Nanobody variants against a Kutzneria antibiotic biosynthesis monooxygenase

The starting design is a 113-residue nanobody (VHH) that sits across helices and a strand of the antibiotic biosynthesis monooxygenase from Kutzneria sp. CA-103260. All structures and outcomes here are model predictions, and none comes from an experiment.

Target sequence, possibly one domain of the protein: MSNGAVIIISVTTTLADRSDRDRLAELLTASRVETLKEPGVVEYKITADFRDPRVLHSLEIYRDEAGLRAHAEAPHLRAVLAATSTMDIKMDATAWTGDTEPFDLSSFLV

Starting nanobody: QVQLVESGGGLVQPGRSLRLSCAASGYTSSILFMAWYRQAPGKQRELVASIYLGFSKIYADSVKGRFTISRDNGKNTVYLQMNSLKPEDTAVYYCNVNRNGYWGQGTQVTVSS

Predicted complex (target, then binder):
């Protein structure tokens, strides 16, 4: 039986301009192909901000701490970090834990 | 506001060691990424070492095997242990947190006879 909690990480990433944002988006999109093959990754979504062309949002869900650790050491992530090492980037990150089962919204339907 | 304070630089002879420290304060969000960069006169700033989530480490080829990055999560402090220093390591060393655009004044490392 799974006894761990998923780890949820929300990141807002602001680049210096649209060009840098689009370059990072390309790198992350390519890296995501490999990330989704990791058995410890539940979700890895990357979106462009609707209003600010410099901004990306990402939602990452890992099955457990081991899944997060494996991703943090993955060659495809390390390649993105290396390729972007001189970009002006601002990351704002928050992490939560959650149940391995989705919350059942039917309890709000009376 | 974010503040980054680098320390531990100095003048040393080739082959000696230094340990740099960087204290980060003013952060209210999770710190995922900490790194050391360096800039020699007339050169662009380059990544020396980074640590992601306290354990995933990347090193520039020129420092692999000689430098070690580490992090004290309880103090939001990142360290760079620099062994077997060479004249080409001479630079101002800067720390960075979460890849943001905040930079301190840096700490000078000079390696010469």
């Amino acid at each position: 039986m799974s006894n761990g909690a998923v780890i949820i990480i929300s990141v807002t990433t602001t680049l210096a301009d649209r060009s840098d944002r689009d370059r990072l988006a390309e790198l992350l999109t390519a890296s995501r192909v490999e990330t989704l093959k990791e058995p410890g990754v539940v979700e890895y979504k990357i979106t462009a901000d609707f209003r600010d062309p410099r901004v990306l949002h990402s939602l990452e869900i890992y099955r457990d701490e081991a899944g997060l650790r494996a991703h943090a050491e993955a060659p495809h992530l390390r390649a993105v970090l290396a390729a972007t090492s001189t970009m002006d980037i601002k990351m704002d990150a928050t992490a939560w834990t959650g149940d391995t089962e989705p919350f059942d919204l039917s309890s709000f339907l009376v | 506001q974010v503040q980054l304070v680098e320390s531990g630089g100095g003048l040393v002879q080739p082959g000696r060691s230094l340990r740099l420290s960087c204290a980060a304060s003013g952060y209210t969000s999770s710190i995922l990424f900490m790194a050391w960069y360096r800039q020699a006169p007339g050169k662009q700033r380059e990544l020396v070492a980074s640590i992601y989530l306290g354990f995933s480490k990347i090193y520039a080829d020129s420092v692999k095997g000689r430098f070690t990055i580490s992090r004290d999560n309880g103090k939001n402090t990142v360290y760079l242990q620099m062994n077997s220093l060479k004249p080409e390591d001479t630079a101002v060393y800067y720390c960075n947190v979460n890849r943001n655009g905040y930079w301190g004044q840096g700490t000078q490392v000079t390696v010469s006879s």

Numbering is sequential along each chain, with no antibody scheme applied. The binder's CDR2 covers the target's helical surface from Leu68 to Leu81, while framework residues Tyr37 and Leu47 meet target Ser85. CDR3 forms backbone hydrogen bonds with target strand residues Ile89 and Met91, and CDR1 does so with Ala93. Mutations are always in the binder, and each variant is compared with its parent, the best design up to that point.

S56R, in CDR2, ranks lower than the starting design. Binder Ser56 hydrogen-bonds to target Arg78 and the backbone of Ala72, and lies against Ala72 and Glu73. The arginine variant cannot be placed reliably on the target. A long cationic side chain may be too big for this spot and too close to Arg78. The parent is unchanged.

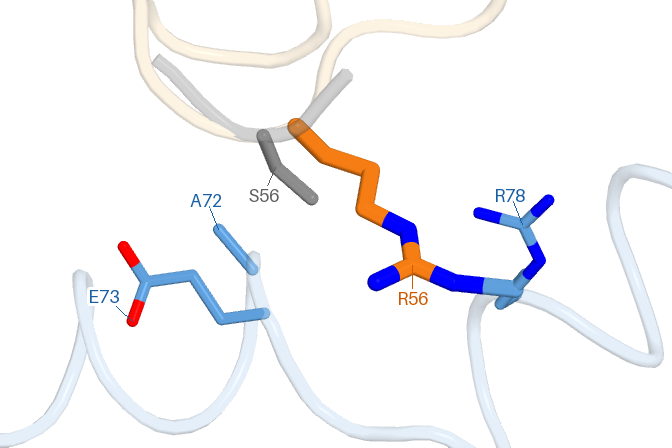
S56R is shown with target Ala72, Glu73 and Arg78, with the old side chain gray, the new one orange and target residues blue. Only one of the repeated predictions is pictured each time, with dashes for its possible hydrogen bonds; the text follows the consensus of the predictions, so the two can differ.

F55I/S56T, both in CDR2, is predicted to be advantageous. Binder Ile55 covers the same target residues as the phenylalanine: Arg69, Ala72 and Glu73. Thr56 keeps the hydrogen bond to the Ala72 backbone, gives up the one to Arg78, and now rests against Arg78 and Leu81. Threonine's added methyl plausibly suits this partly nonpolar surface, though the two mutations cannot be credited separately. Nearby, binder Leu53 picks up target Ala72, and binder Ile58 trades Arg78 for Ala82. This variant becomes the parent.

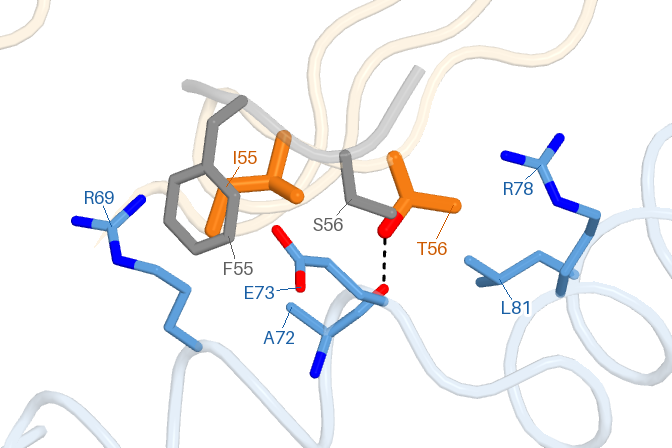
F55I and S56T are shown with target Arg69, Ala72, Glu73, Arg78 and Leu81.

S30T/L32I, in CDR1, is predicted to be tolerated, ranking about level with the parent. Binder Thr30 retains serine's backbone pairing with target Ala93, but a hydrogen bond to the Ala95 backbone gives way to one with the Ala93 backbone. Ile32 touches target Met91 as well as Ala93, while binder Leu53 loses Ala72. These conservative swaps seem to rearrange contacts without net benefit, and the pair is not kept.

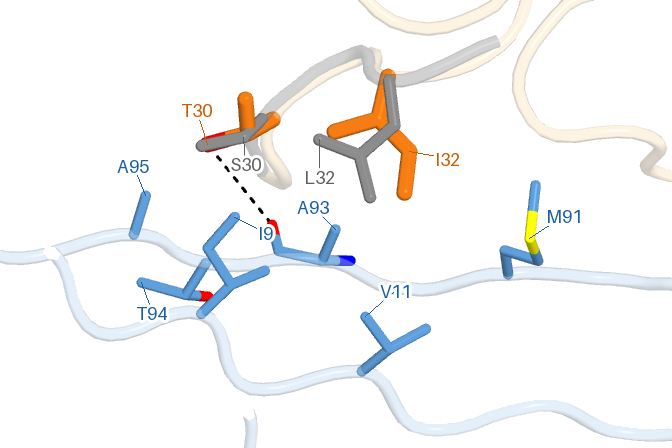
S30T and L32I are shown with target Ile9, Val11, Met91, Ala93, Thr94 and Ala95.

Y52R, in CDR2, brings a large predicted loss. Binder Tyr52 lies against target Leu77 and Leu81, and with arginine there is no dependable model of the complex. The likely problem is that a charged, flexible side chain replaces a broad ring on a hydrophobic patch. Tyr52 stays.

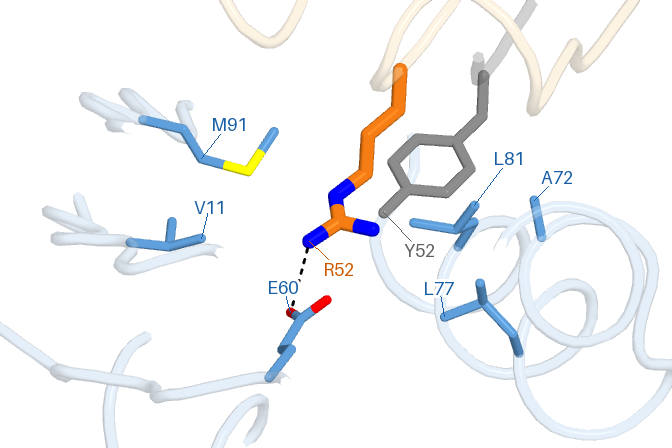
Y52R is shown with target Val11, Glu60, Ala72, Leu77, Leu81 and Met91.

T56V/R99N is computed to be strongly unfavorable. The variant has no clear binding position, so only the old contacts offer clues. Valine lacks the hydroxyl of binder Thr56, which hydrogen-bonds to the target Ala72 backbone. In CDR3, Arg99 hydrogen-bonds to target Thr84 and the backbones of Leu81 and Thr84, and leans on Ile89; asparagine is probably too short to do the same. Either change could be responsible, and both are dropped.

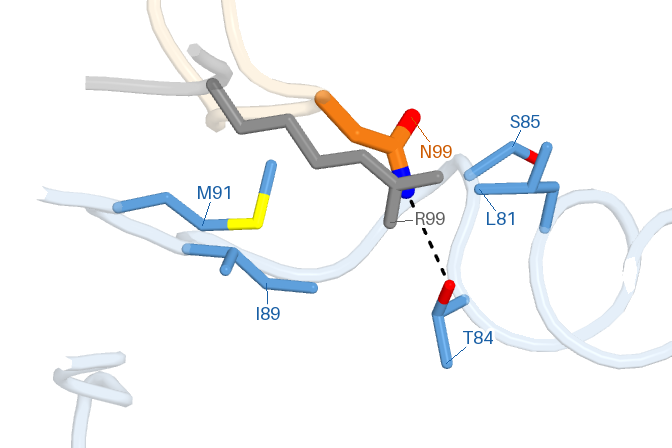
R99N is shown with target Leu81, Thr84, Ser85, Ile89 and Met91.

For S30V/Y52H, predicted affinity is lower. Binder Val30 keeps the backbone pairing with target Ala93 and adds contact with Thr94, but loses the hydrogen bond to the Ala95 backbone. His52, smaller and more polar than tyrosine, reaches target Leu81 but no longer Leu77. Either loss may outweigh the new contacts nearby, which include a hydrogen bond from binder Tyr27 to the target Met91 backbone. The parent stands.

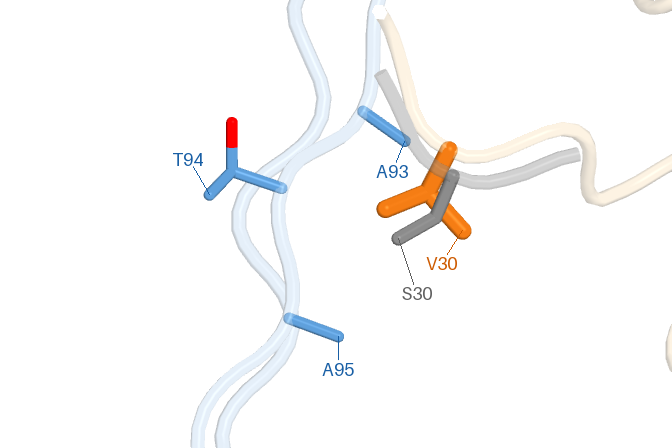
S30V is shown with target Ala93, Thr94 and Ala95.

L32V/T56N ranks below the parent. Binder Val32 still touches target Ala93, as leucine does. Asn56 preserves the hydrogen bond to the target Ala72 backbone, but sits against Ala72 in place of Arg78 and Leu81. This suggests that the hydrogen bond alone is not enough at position 56, although the shorter side chain at 32 may also cost something. Neither mutation is carried forward.

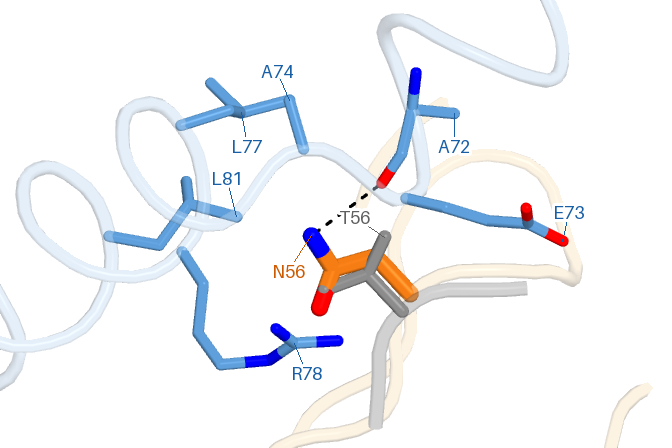
T56N is shown with target Ala72, Glu73, Ala74, Leu77, Arg78 and Leu81.

N98D, in CDR3, is predicted to be damaging. Binder Asn98 lies against target Met91 and pairs with it backbone to backbone, whereas aspartate only grazes Ile89, Lys90 and Met91. Binder Ser30 also loses its pairing with target Ala93. The two side chains are nearly the same shape, so the negative charge probably unsettles the fit along the strand, despite the nearby lysine. Asn98 is retained.

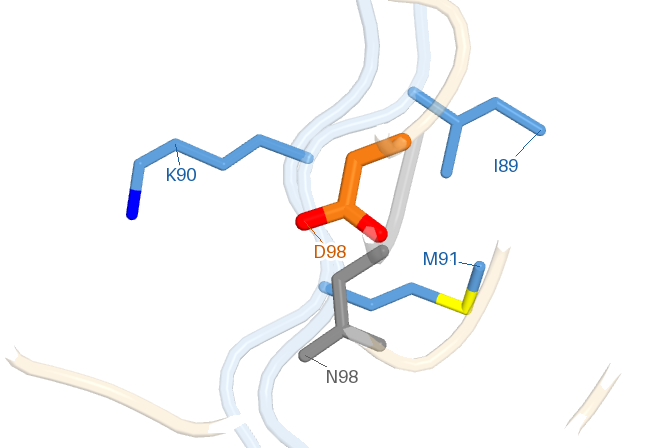
N98D is shown with target Ile89, Lys90 and Met91.

Y52I/I58L, both in CDR2, ranks far lower. In the parent, binder Tyr52 covers target Leu77 and Leu81, and Ile58 covers Leu81 and Ala82. The variant yields no trustworthy arrangement of the two chains. Both replacements are hydrophobic, so shape seems to matter too: isoleucine may not span what the ring does, though the change at 58 could share the blame. The pair is discarded.

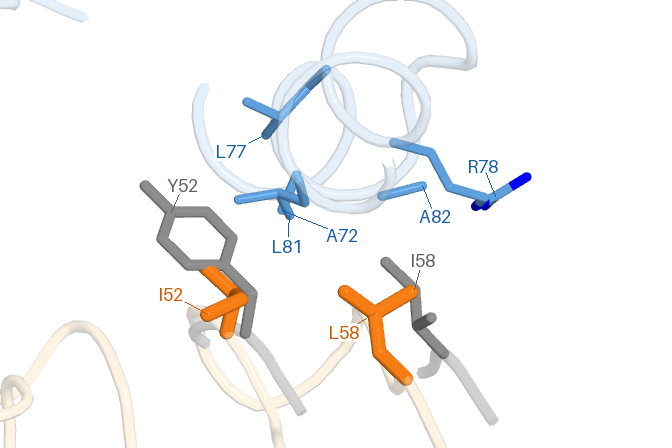
Y52I and I58L are shown with target Ala72, Leu77, Arg78, Leu81 and Ala82.

S30T/G101D gives a predicted gain. Binder Thr30 keeps serine's backbone pairing with target Ala93 and its hydrogen bond to the Ala95 backbone, and adds contact with Thr94. In CDR3, Gly101 hardly reaches target Lys90, while Asp101 forms a salt bridge with it, despite the like charge of target Asp88 nearby. Binder Leu32 also gains target Ile9. The salt bridge is a plausible source of the gain, but neither mutation is tested alone. Both pass into the new parent.

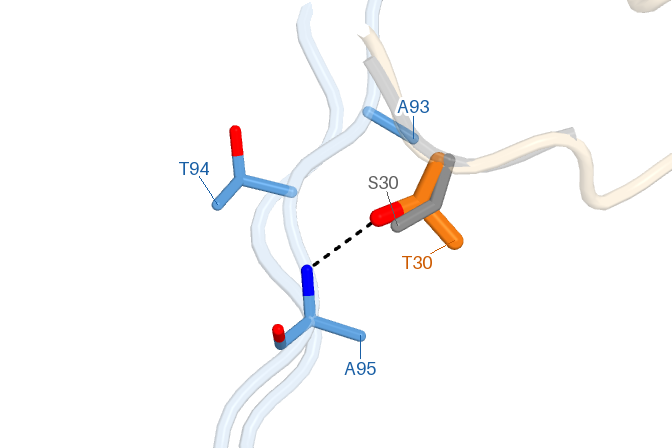
S30T is shown with target Ala93, Thr94 and Ala95.

S29G, in CDR1, is computed to be favorable. In the parent, binder Ser29 hydrogen-bonds to target Asp92 and the Ala93 backbone. Glycine gives up these bonds and only brushes Ala93, and binder Phe33 loses target Met91. The contacts do not explain the result, though glycine's backbone freedom may let the loop settle more easily. Gly29 is carried forward.

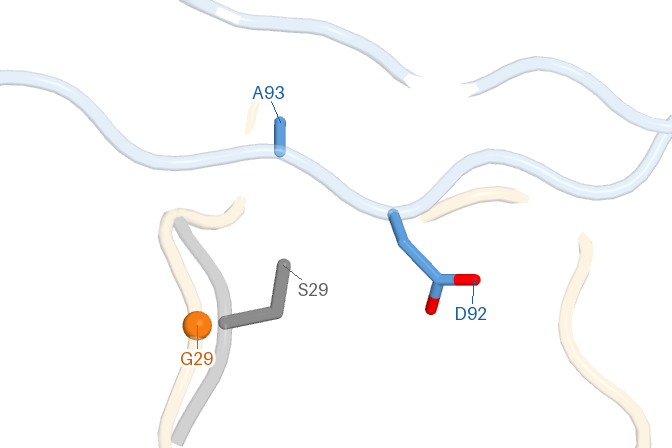
S29G is shown with target Asp92 and Ala93.

With T30D/I55M, predicted affinity is much lower. Binder Asp30 keeps the hydrogen bonds to target Ala93 and Ala95 but no longer packs against Ala93, and binder Leu32 loses target Ile9. Met55 meets Arg69, Ala72 and Glu73 of the target, just as isoleucine does. Such modest changes hardly account for the size of the drop. Placing a charge against the strand, or ordering a flexible methionine, may carry a cost. The parent is kept.

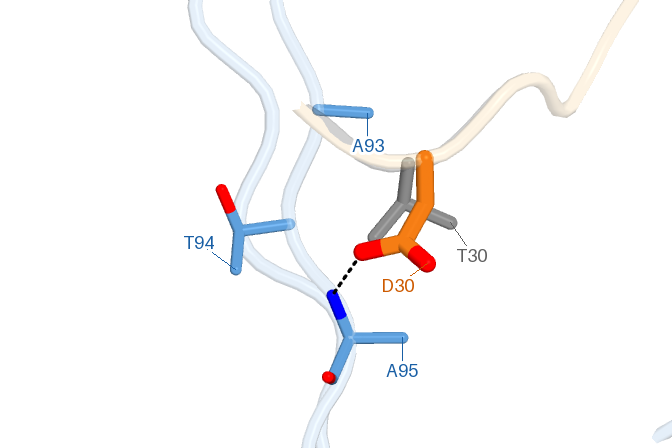
T30D is shown with target Ala93, Thr94 and Ala95.

F33Y/L53R is predicted to be severely damaging. In CDR1, Tyr33 presses on target Met91, which the phenylalanine scarcely reaches. In CDR2, Arg53 abandons leucine's contacts with target Leu68 and Ala72 for a salt bridge with Glu60 and a hydrogen bond to Tyr62. Meanwhile binder Leu32 loses target Ile9 and Met91, and binder Ile58 loses Ala82. The new polar bonds apparently do not repay the lost nonpolar packing, though either mutation may contribute. Neither is adopted.

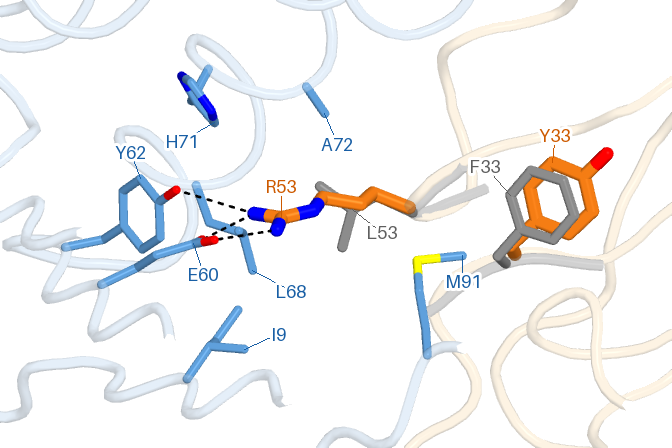
F33Y and L53R are shown with target Ile9, Glu60, Tyr62, Leu68, His71, Ala72 and Met91.

K57T, in CDR2, leaves predicted affinity essentially unchanged. Binder residue 57 hydrogen-bonds to target Arg78 through its backbone, which threonine does as well as lysine. That probably explains why the swap matters so little. The parent keeps Lys57.

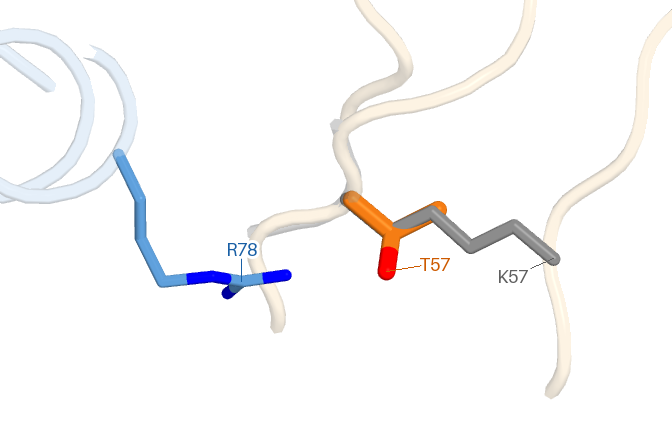
K57T is shown with target Arg78.

I58F, in CDR2, ranks higher. Binder Ile58 touches target Arg78, Leu81 and Ala82, while the phenylalanine lies over Leu81, Ala82 and Ser85. Binder Phe33 gains target Leu81 and binder Thr56 gains Leu77, although the Lys57 backbone loses its hydrogen bond to Arg78. The broader ring appears to complete the hydrophobic cover around Leu81. This variant becomes the parent.

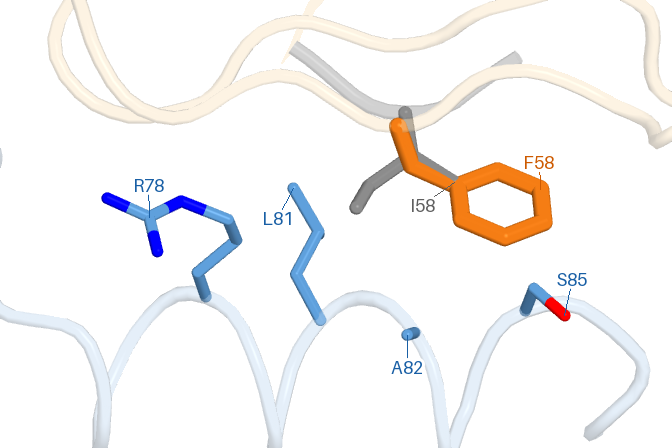
I58F is shown with target Arg78, Leu81, Ala82 and Ser85.

L32K/K57H produces a steep predicted loss, and the complex cannot be modelled with confidence. Binder Leu32 nestles against target Ile9, Met91 and Ala93, whereas Lys57 makes only glancing contact with target Arg78 and Leu81. Burying a lysine in the nonpolar site at 32 is the likelier cause, though the histidine is not tested alone. The parent stays.

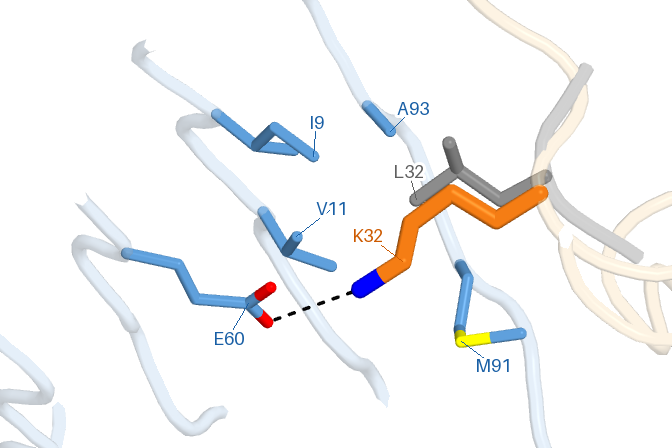
L32K is shown with target Ile9, Val11, Glu60, Met91 and Ala93.

The best design overall carries S29G/S30T/F55I/S56T/I58F/G101D. It ranks far above the starting design, and its interface is predicted with confidence.

Final nanobody: QVQLVESGGGLVQPGRSLRLSCAASGYTGTILFMAWYRQAPGKQRELVASIYLGITKFYADSVKGRFTISRDNGKNTVYLQMNSLKPEDTAVYYCNVNRNDYWGQGTQVTVSS

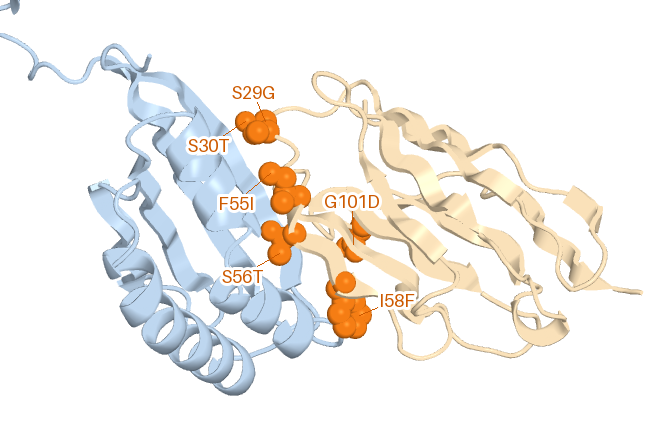
The final complex is shown with the target pale blue, the binder pale orange and the side chains that differ from the start as orange spheres.

On the target's helices, the predictions favor close, mostly nonpolar cover. Binder Tyr52, Phe58 and Phe33 surround target Leu81 with rings, while Leu53 and Ile55 cover the surface around Ala72. Position 56 does best with threonine, which combines a hydrogen bond to the Ala72 backbone with compact packing. Position 57 accepts lysine or threonine.

Along the target's strand, the predictions favor backbone pairing from binder Thr30 to Ala93 and from a neutral Asn98 to Met91, with glycine at 29 and hydrophobic Leu32 against Ile9, Met91 and Ala93. In CDR3, the favored design keeps the long Arg99 reaching target Thr84 and places acidic Asp101 opposite Lys90.

The predictions argue against arginine at binder positions 52 and 56 and aspartate at 98. On weaker evidence, from paired mutations, they also disfavor charge at 30, 32 and 53, smaller side chains at 52 and 99, and valine or asparagine at 56. Charge seems best placed where it meets a partner without displacing nonpolar packing or backbone pairing.